The target is a ubiquitin-conjugating enzyme from Edaphobacter.

Target sequence: MNLRNRRIDTEWQLLAALADANRMTFAAITRSEDEFRIDMRESPAWVGGRQERKIETAHMLRYVYPRYYPSLPLEGYFVRPIFHVNVDLTTGFVCLWQNYRPAQTIVDAILITRAIMAGKVANLDAAHRMQQDAALECEESPALPMMPLMLPPACRPLLSQRHTGRRRLTSELDPQVPRENKCAISNPE

Starting minibinder sequence: MSVEEKLAKIVDKNLEMIKSELYKGENVLEYEFKVGDVSILAQRRENSSIIHITILYDGKFYFLEY

Predicted structure:
């Protein structure tokens, strides 16, 4: 018996459903064991440096499930890093999770990634600051035009777990509505 | 009684065994077992006292924290 692998198989099914509903965005998805790769198109993000950055609309993403998943969250990586405070320039690692819950899925990870790509959210905490130049450029720039994803019913992330001291109970994995602007610091007016 | 309440009671009945298995050693971070047709994965982190419970029952996942 291997609940971790059963859960990751469910994650793949969620990604497949999301990709099928958004064929202009998901040019390809592939899986190799515990790593999902996404060829994401029509998805603008800044690439380059502070002084010579440009918008690119095609990005290869990796989502990697760690050994102690789902107690530990899945990890996201840009194969080619983007210009954003929460993305590591060396590895492409993106800091996705602020208050991770095991019920959150690959769909949540993708929605957060796209919010980061569009510049709608940023976490300026020192532990999440991966690019100093992006932090110094500030977060006041207007968001890039990112097409919303169509969410099939199975892919809508279900919201909140209640925090009780010793016990919280969450029902089966359900999609929830996309969350935007979770970090007020990242949202310029 | 809801399914979620029944599953929580199953975990409660086994909680002392779960703790015993998870804290057998510093490098033991998970323990998986079944009670009937209920599959249970218990996990912990070295720097946290929280135990994360993942349950698979009747094709659905449920989550508890202790």
């Amino acid at each position: 018996m291997n609940l971790r692998n059963r859960r990751i198989d469910t994650e793949w099914q969620l990604l497949a459903a999301l990709a099928d509903a958004n064929r202009m965005t998901f040019a390809a998805i592939t899986r190799s064991e515990d790593e999902f790769r996404i060829d994401m198109r029509e998805s603008p993000a800044w690439v380059g440096g502070r002084q010579e950055r440009k918008i690119e609309t095609a990005h290869m993403l990796r989502y990697v499930y760690p050994r102690y998943y789902p107690s530990l969250p899945l990890e996201g990586y840009f194969v080619r890093p983007i210009f954003h405070v929460n993305v590591d320039l060396t590895t492409g690692f993106v800091c996705l999770w602020q208050n991770y819950r095991p019920a959150q899925t690959i769909v949540d990870a993708i929605l957060i990634t796209r919010a980061i790509m569009a510049g709608k959210v940023a976490n300026l905490d020192a532990a999440h600051r991966m690019q100093q130049d992006a932090a110094l450029e500030c977060e006041e720039s207007p968001a890039l035009p990112m097409m919303p994803l169509m969410l099939p019913p199975a892919c809508r992330p279900l919201l909140s777990q209640r925090h009780t001291g010793r016990r919280r109970l969450t029902s089966e994995l359900d999609p929830q509505v996309p969350r935007e602007n979770k970090c007020a610091i990242s949202n310029p007016e | 009684m809801s399914v979620e309440e029944k599953l929580a009671k199953i975990v409660d009945k086994n909680l002392e065994m779960i703790k015993s298995e998870l804290y057998k050693g510093e490098n033991v971070l998970e323990y998986e077992f079944k009670v009937g047709d209920v599959s249970i994965l218990a996990q912990r982190r070295e720097n946290s006292s929280i135990i994360h419970i993942t349950i698979l029952y009747d094709g659905k996942f449920y989550f508890l924290e202790y």

All structures and binding outcomes described here were computed by a predictive model rather than measured.

The first step made the mutation F61L, and the variant's predicted affinity came out far behind that of the starting design. Phe61, on the binder's fourth strand, had rested against Arg6 and Arg7 of a target helix. With leucine there, the model could no longer place the binder reliably. A flat aromatic ring can lie along an arginine side chain, and the smaller, branched leucine probably could not supply the same surface. The starting design remained the incumbent, the best so far and the basis for the next step.

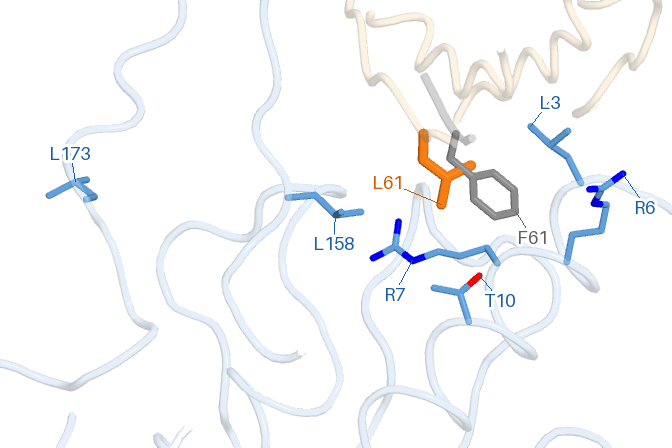
F61L beside target Leu3, Arg6, Arg7 and Thr10, with the old side chain in gray, the new one in orange and target residues in blue. The close-ups each come from a single predicted structure, whose polar contacts are dashed; some don't hold up in repeat predictions, and the text doesn't count them.

The second step combined N47D, H52N and F63H, and this variant was a keeper, predicted to bind better. On the binder's third strand, Asn52 preserved the hydrogen bond and packing that histidine had made with target Ser71. On the fourth, His63 lay against target Pro102 and Ala103 as phenylalanine had, and added a hydrogen bond to target Arg7. Loop position 47 had no stable contact before or after. A ring that can also hydrogen bond may have suited position 63, but the binder shifted and no mutation was tested alone. All three entered the incumbent.

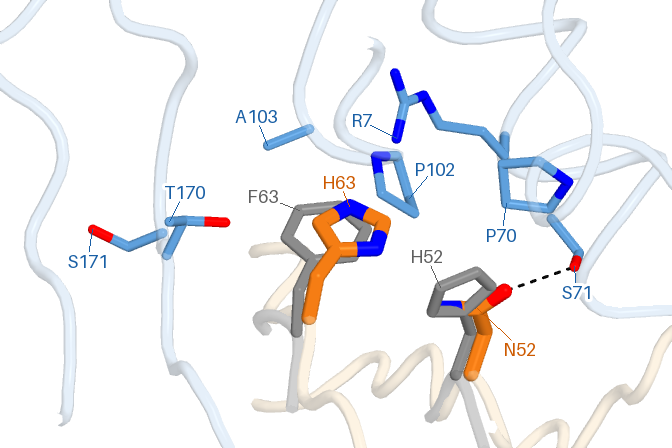
F63H and H52N with target Arg7, Ser71, Pro102 and Ala103.

With R45Q, F61L and Y66L introduced in the third step, predicted affinity fell sharply. In the incumbent, the binder's loop residue Arg45 had leaned on target Leu72, Phe61 had covered target Arg6 and Arg7, and the terminal Tyr66 had only grazed target Arg166 and Arg167. The variant had no dependable binding arrangement. Since F61L had been so damaging alone, it was the likeliest cause, and little could be learned about its companions. None was kept.

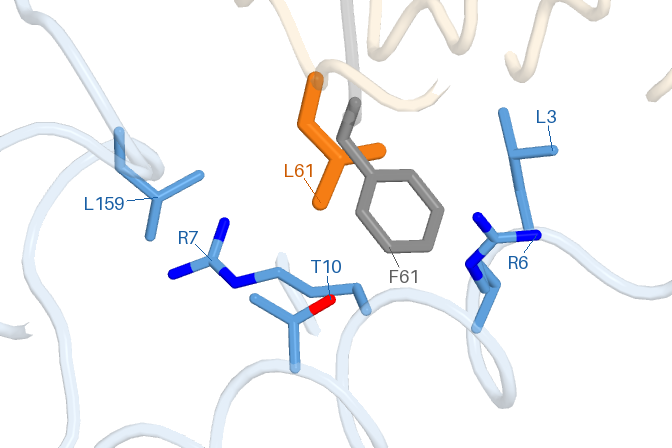
F61L among target Leu3, Arg6, Arg7, Thr10 and Leu159.

For the fourth step, E4R, L29P and E32Q, the model reported impaired binding. Arg4, on the binder's helix, gained a contact with target Gln161, and Pro29 stayed against target Tyr68 as leucine had. On the first strand, Gln32 retained its packing and backbone hydrogen bond with target Leu3 but lost touch with target Asn2. That loss, a loop stiffened by proline or the accompanying shift of the binder could each have contributed. The incumbent stood.

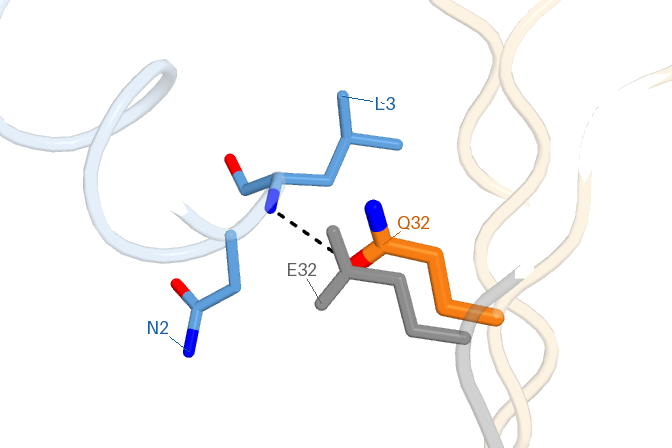
E32Q next to target Asn2 and Leu3.

After A8V, E30Y and K60A in the fifth step, modelled binding moved steeply downward. Binder positions 8 and 60 had no lasting contact in either design. Glu30, on the first strand, had lain against target Tyr68, whereas Tyr30 met target Met1 in a repositioned complex. Binder Leu41 also reached Met1, and binder Glu32 gained a hydrogen bond to the backbone of target Asn2. New contacts thus did not guarantee a better interface, perhaps because they came from a less favorable placement. The mutations were discarded.

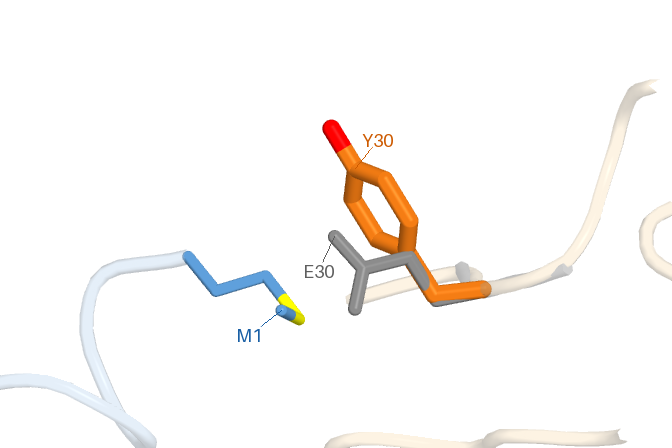
E30Y near target Met1, with the old binder overlaid on the new pose.

The sixth step made E65K alone, and the prediction was that the binder would bind worse. Glu65, on the fourth strand, had brushed target Arg101, Arg166 and Arg167. Lys65 held no steady contact, and the binder moved. Placing a positive charge near these arginines plausibly turned attraction into repulsion, since charges act on each other even without close packing. The incumbent kept Glu65.

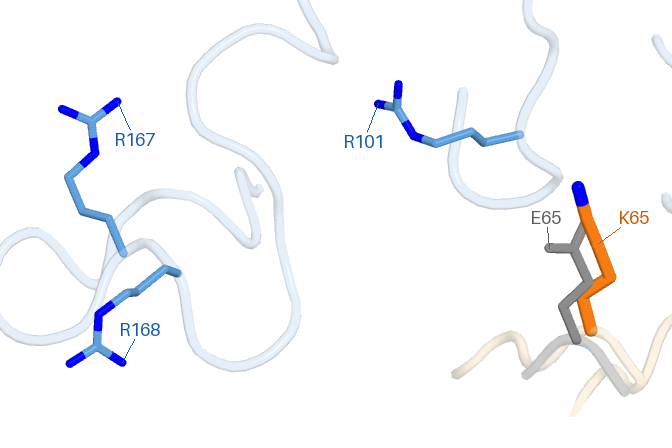
E65K with target Arg101, Arg167 and Arg168.

The seventh step joined L29A, K60E and F61L, and computed affinity came out far behind the incumbent's. Binder Leu29 had contacted target Tyr68, while Lys60 had had no regular partner. No trustworthy complex emerged for the variant. Alanine offered less surface for the tyrosine, but removing the Phe61 ring from target Arg6 and Arg7 could have accounted for the result by itself. The incumbent was unchanged.

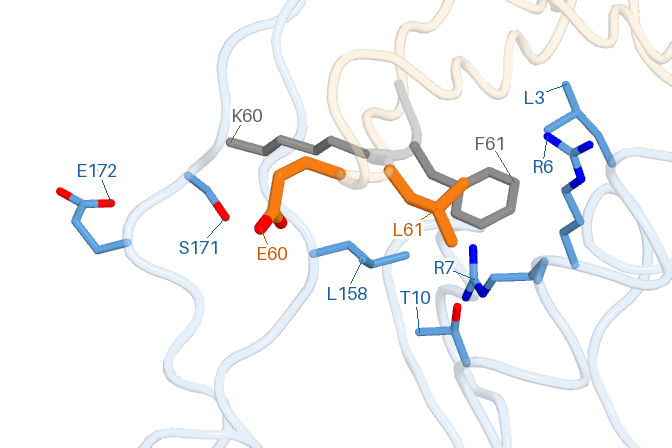
F61L and K60E with target Leu3, Arg6, Arg7, Thr10, Ser171 and Glu172.

The eighth step's variant, carrying L41F, E65L and Y66W, was dropped, as it was predicted to bind far worse. Leu41, on the binder's second strand, had sat against target Leu3. Binder Glu65 and Tyr66 had made only glancing contact around target Arg166 and Arg167. The model could not settle on a placement for the variant. Phenylalanine may have crowded Leu3, and leucine removed a negative charge near the arginines, but these effects could not be separated from that of the bulky tryptophan.

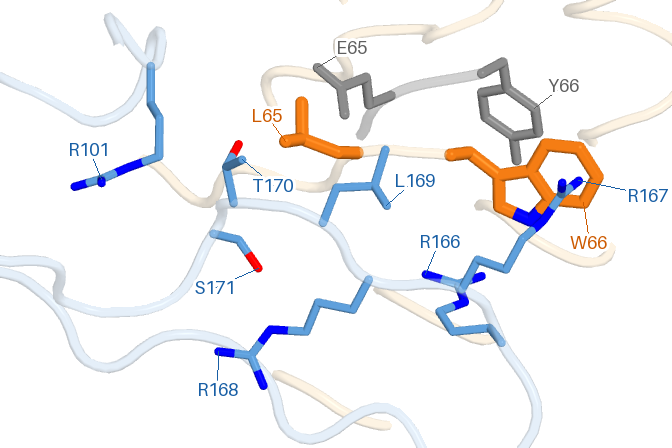
E65L and Y66W beside target Arg101 and the stretch from Arg166 to Ser171.

With A8E, L64W and E65Q introduced in the ninth step, expected affinity fell a long way. Binder positions 8 and 64 had lacked stable contacts; now Glu8 skimmed target Arg166 and Trp64 pressed against target Thr164. Gln65 remained loosely near target Arg166 and Arg167. These contacts did not explain so large a decline, although losing the charge at position 65 may have played a part. The incumbent stayed.

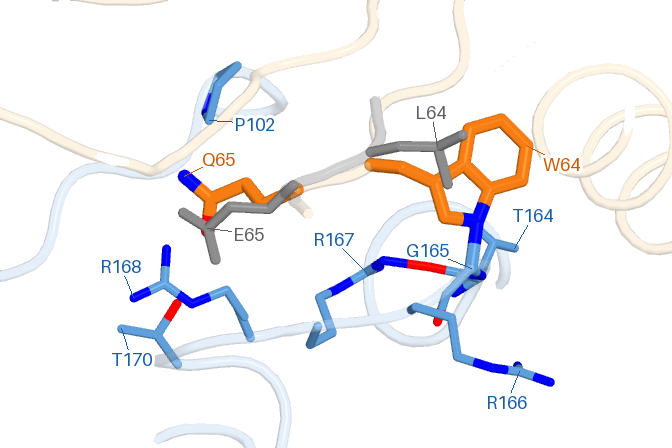
E65Q and L64W with target Pro102, Thr164, Arg166, Arg167 and Arg168.

For L56E, the tenth step, the model reported improved binding. In the incumbent, Leu56 on the third strand had touched target Leu3. Glu56 kept that contact and, as the binder shifted, also lay against target Arg6 and formed a salt bridge with it. Glutamate apparently served two purposes, with its methylene groups meeting the leucine and its carboxylate pairing with the arginine. Because it was made alone, L56E earned the credit, and it was carried forward.

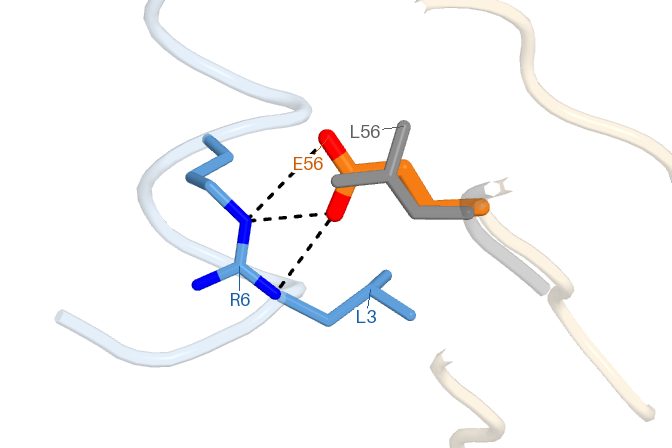
L56E beside target Leu3 and Arg6.

After E16D, L29Y and E65D in the eleventh step, modelled binding moved upward. Position 16, on the binder's helix, still had no steady contact. Tyr29 took over from leucine against target Tyr68, and Asp65 lightly touched target Pro102, Arg167, Arg168 and Ser171. Elsewhere, binder Asp47 gained a contact with target Arg179. Pairing two aromatic residues while preserving the acid at position 65 was chemically reasonable, though the gain could not be assigned to one mutation. All three joined the incumbent.

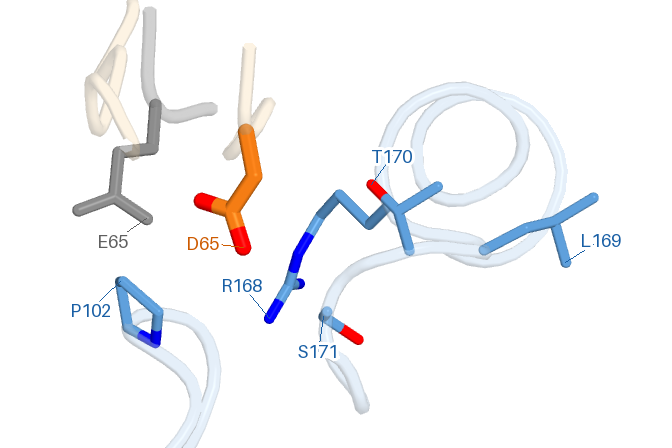
E65D with target Pro102 and the stretch from Arg168 to Ser171.

The twelfth step made D12E, and the binder was predicted to bind about equally well. Asp12, on the binder's helix, had formed a salt bridge with target Arg167. The longer Glu12 found no consistent partner, and the binder's position changed. Either that bridge contributed little or the rearrangement made up for it. The incumbent retained Asp12.

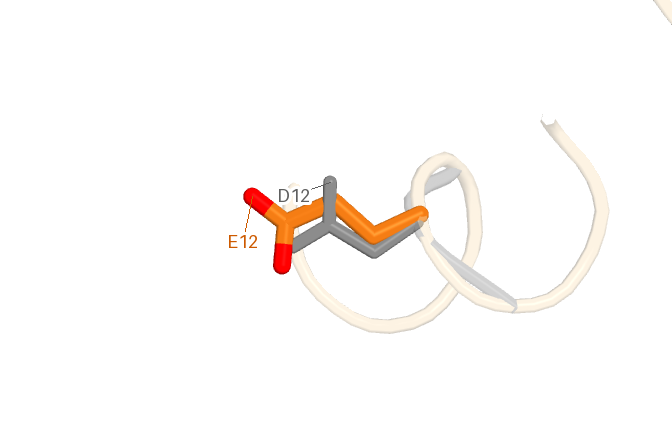
D12E with the old binder overlaid on the new pose and no target residue near enough to draw.

The thirteenth step brought E4Q, Y29W and F61N, and predicted affinity trailed the incumbent's by a wide margin. Binder Glu4 had contacted target Thr164, and Tyr29 had met target Tyr68. Phe61 was by then nestled among target Leu3, Arg6, Arg7 and Thr10. The variant could not be positioned with confidence. Small, polar asparagine was probably a poor substitute for the ring, in line with the leucine result, though the other mutations may also have hurt. All were set aside.

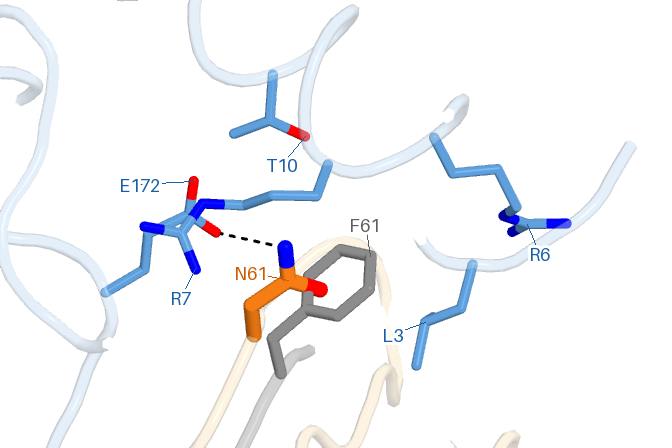
F61N among target Leu3, Arg6, Arg7 and Thr10.

The fourteenth step's variant, with E30K, R45N and F61I, was dropped for much weaker predicted binding. Binder Glu30 had formed a salt bridge with target Arg67 while touching Tyr68. Binder Arg45 had hydrogen bonded to target Ser71 and leaned on Leu72, despite the nearby positive charge of target Arg179. No reliable complex was obtained afterwards. Lysine would be expected to repel Arg67, and isoleucine, like leucine, lacked the ring of Phe61, so there were several plausible causes.

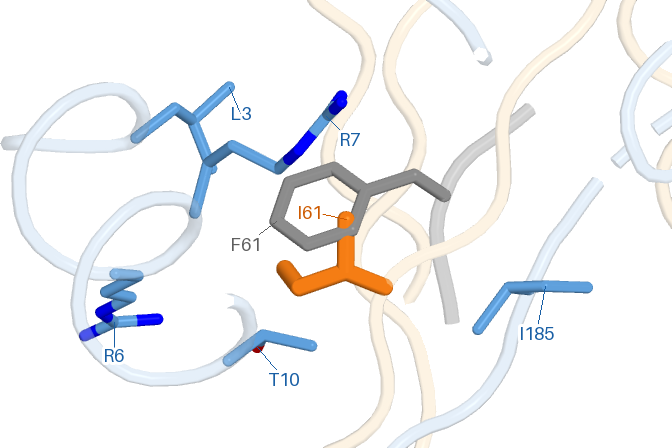
F61I with target Leu3, Arg6, Arg7, Thr10 and Ile185.

With E30D, F61Y and D65E introduced in the fifteenth step, computed affinity fell heavily. The shorter Asp30 lost the salt bridge to target Arg67 and scarcely reached target Tyr68. Tyr61 stayed against target Leu3, Arg7 and Thr10 but lost Arg6. Binder Arg45 also gave up its hydrogen bond to target Ser71, and binder Asp47 left target Arg179. A new salt bridge from Glu65 to target Arg166 apparently did not offset these losses, and the incumbent stood.

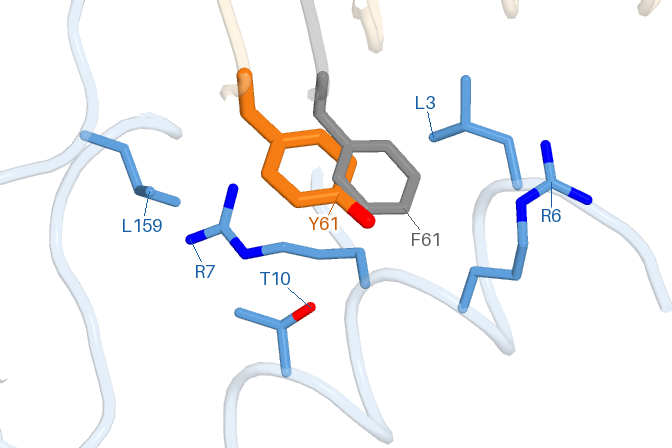
F61Y beside target Leu3, Arg6, Arg7 and Thr10.

The best design overall was the incumbent from the eleventh step, carrying E16D, L29Y, N47D, H52N, L56E, F63H and E65D. It was predicted to bind far better than the starting design, and its interface was modelled with confidence.

Final sequence: MSVEEKLAKIVDKNLDMIKSELYKGENVYEYEFKVGDVSILAQRREDSSIINITIEYDGKFYHLDY

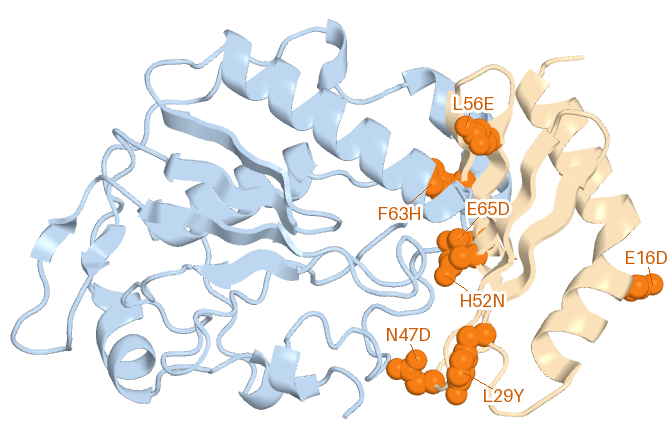
The whole final complex, with the target in pale blue, the binder in pale orange and side chains that differ from the start as orange spheres.

Taken together, the predictions favored a binder whose strands covered the target helix bearing Leu3, Arg6 and Arg7. The clearest preferences, each tested by a lone mutation, were phenylalanine at binder position 61 and glutamate at 56, where it paired with target Arg6. Binder Glu32, Leu41 and Thr54 completed the packing around target Leu3.

Along the target loop from Arg67 to Leu72, the favored binder offered tyrosine at 29, glutamate at 30, and hydrogen bonds from Gln43, Arg45 and Asn52. It also set the His63 ring against target Pro102 and Ala103 and kept an acid at 65 near the target's arginines. Most of these choices rested on grouped mutations or contacts alone and were less certain. The predictions argued against lysine at 65 and against replacing Phe61, since every variant with leucine, isoleucine, asparagine or tyrosine there fared far worse. More tentatively, they disfavored shortening Glu30, enlarging it or reversing its charge.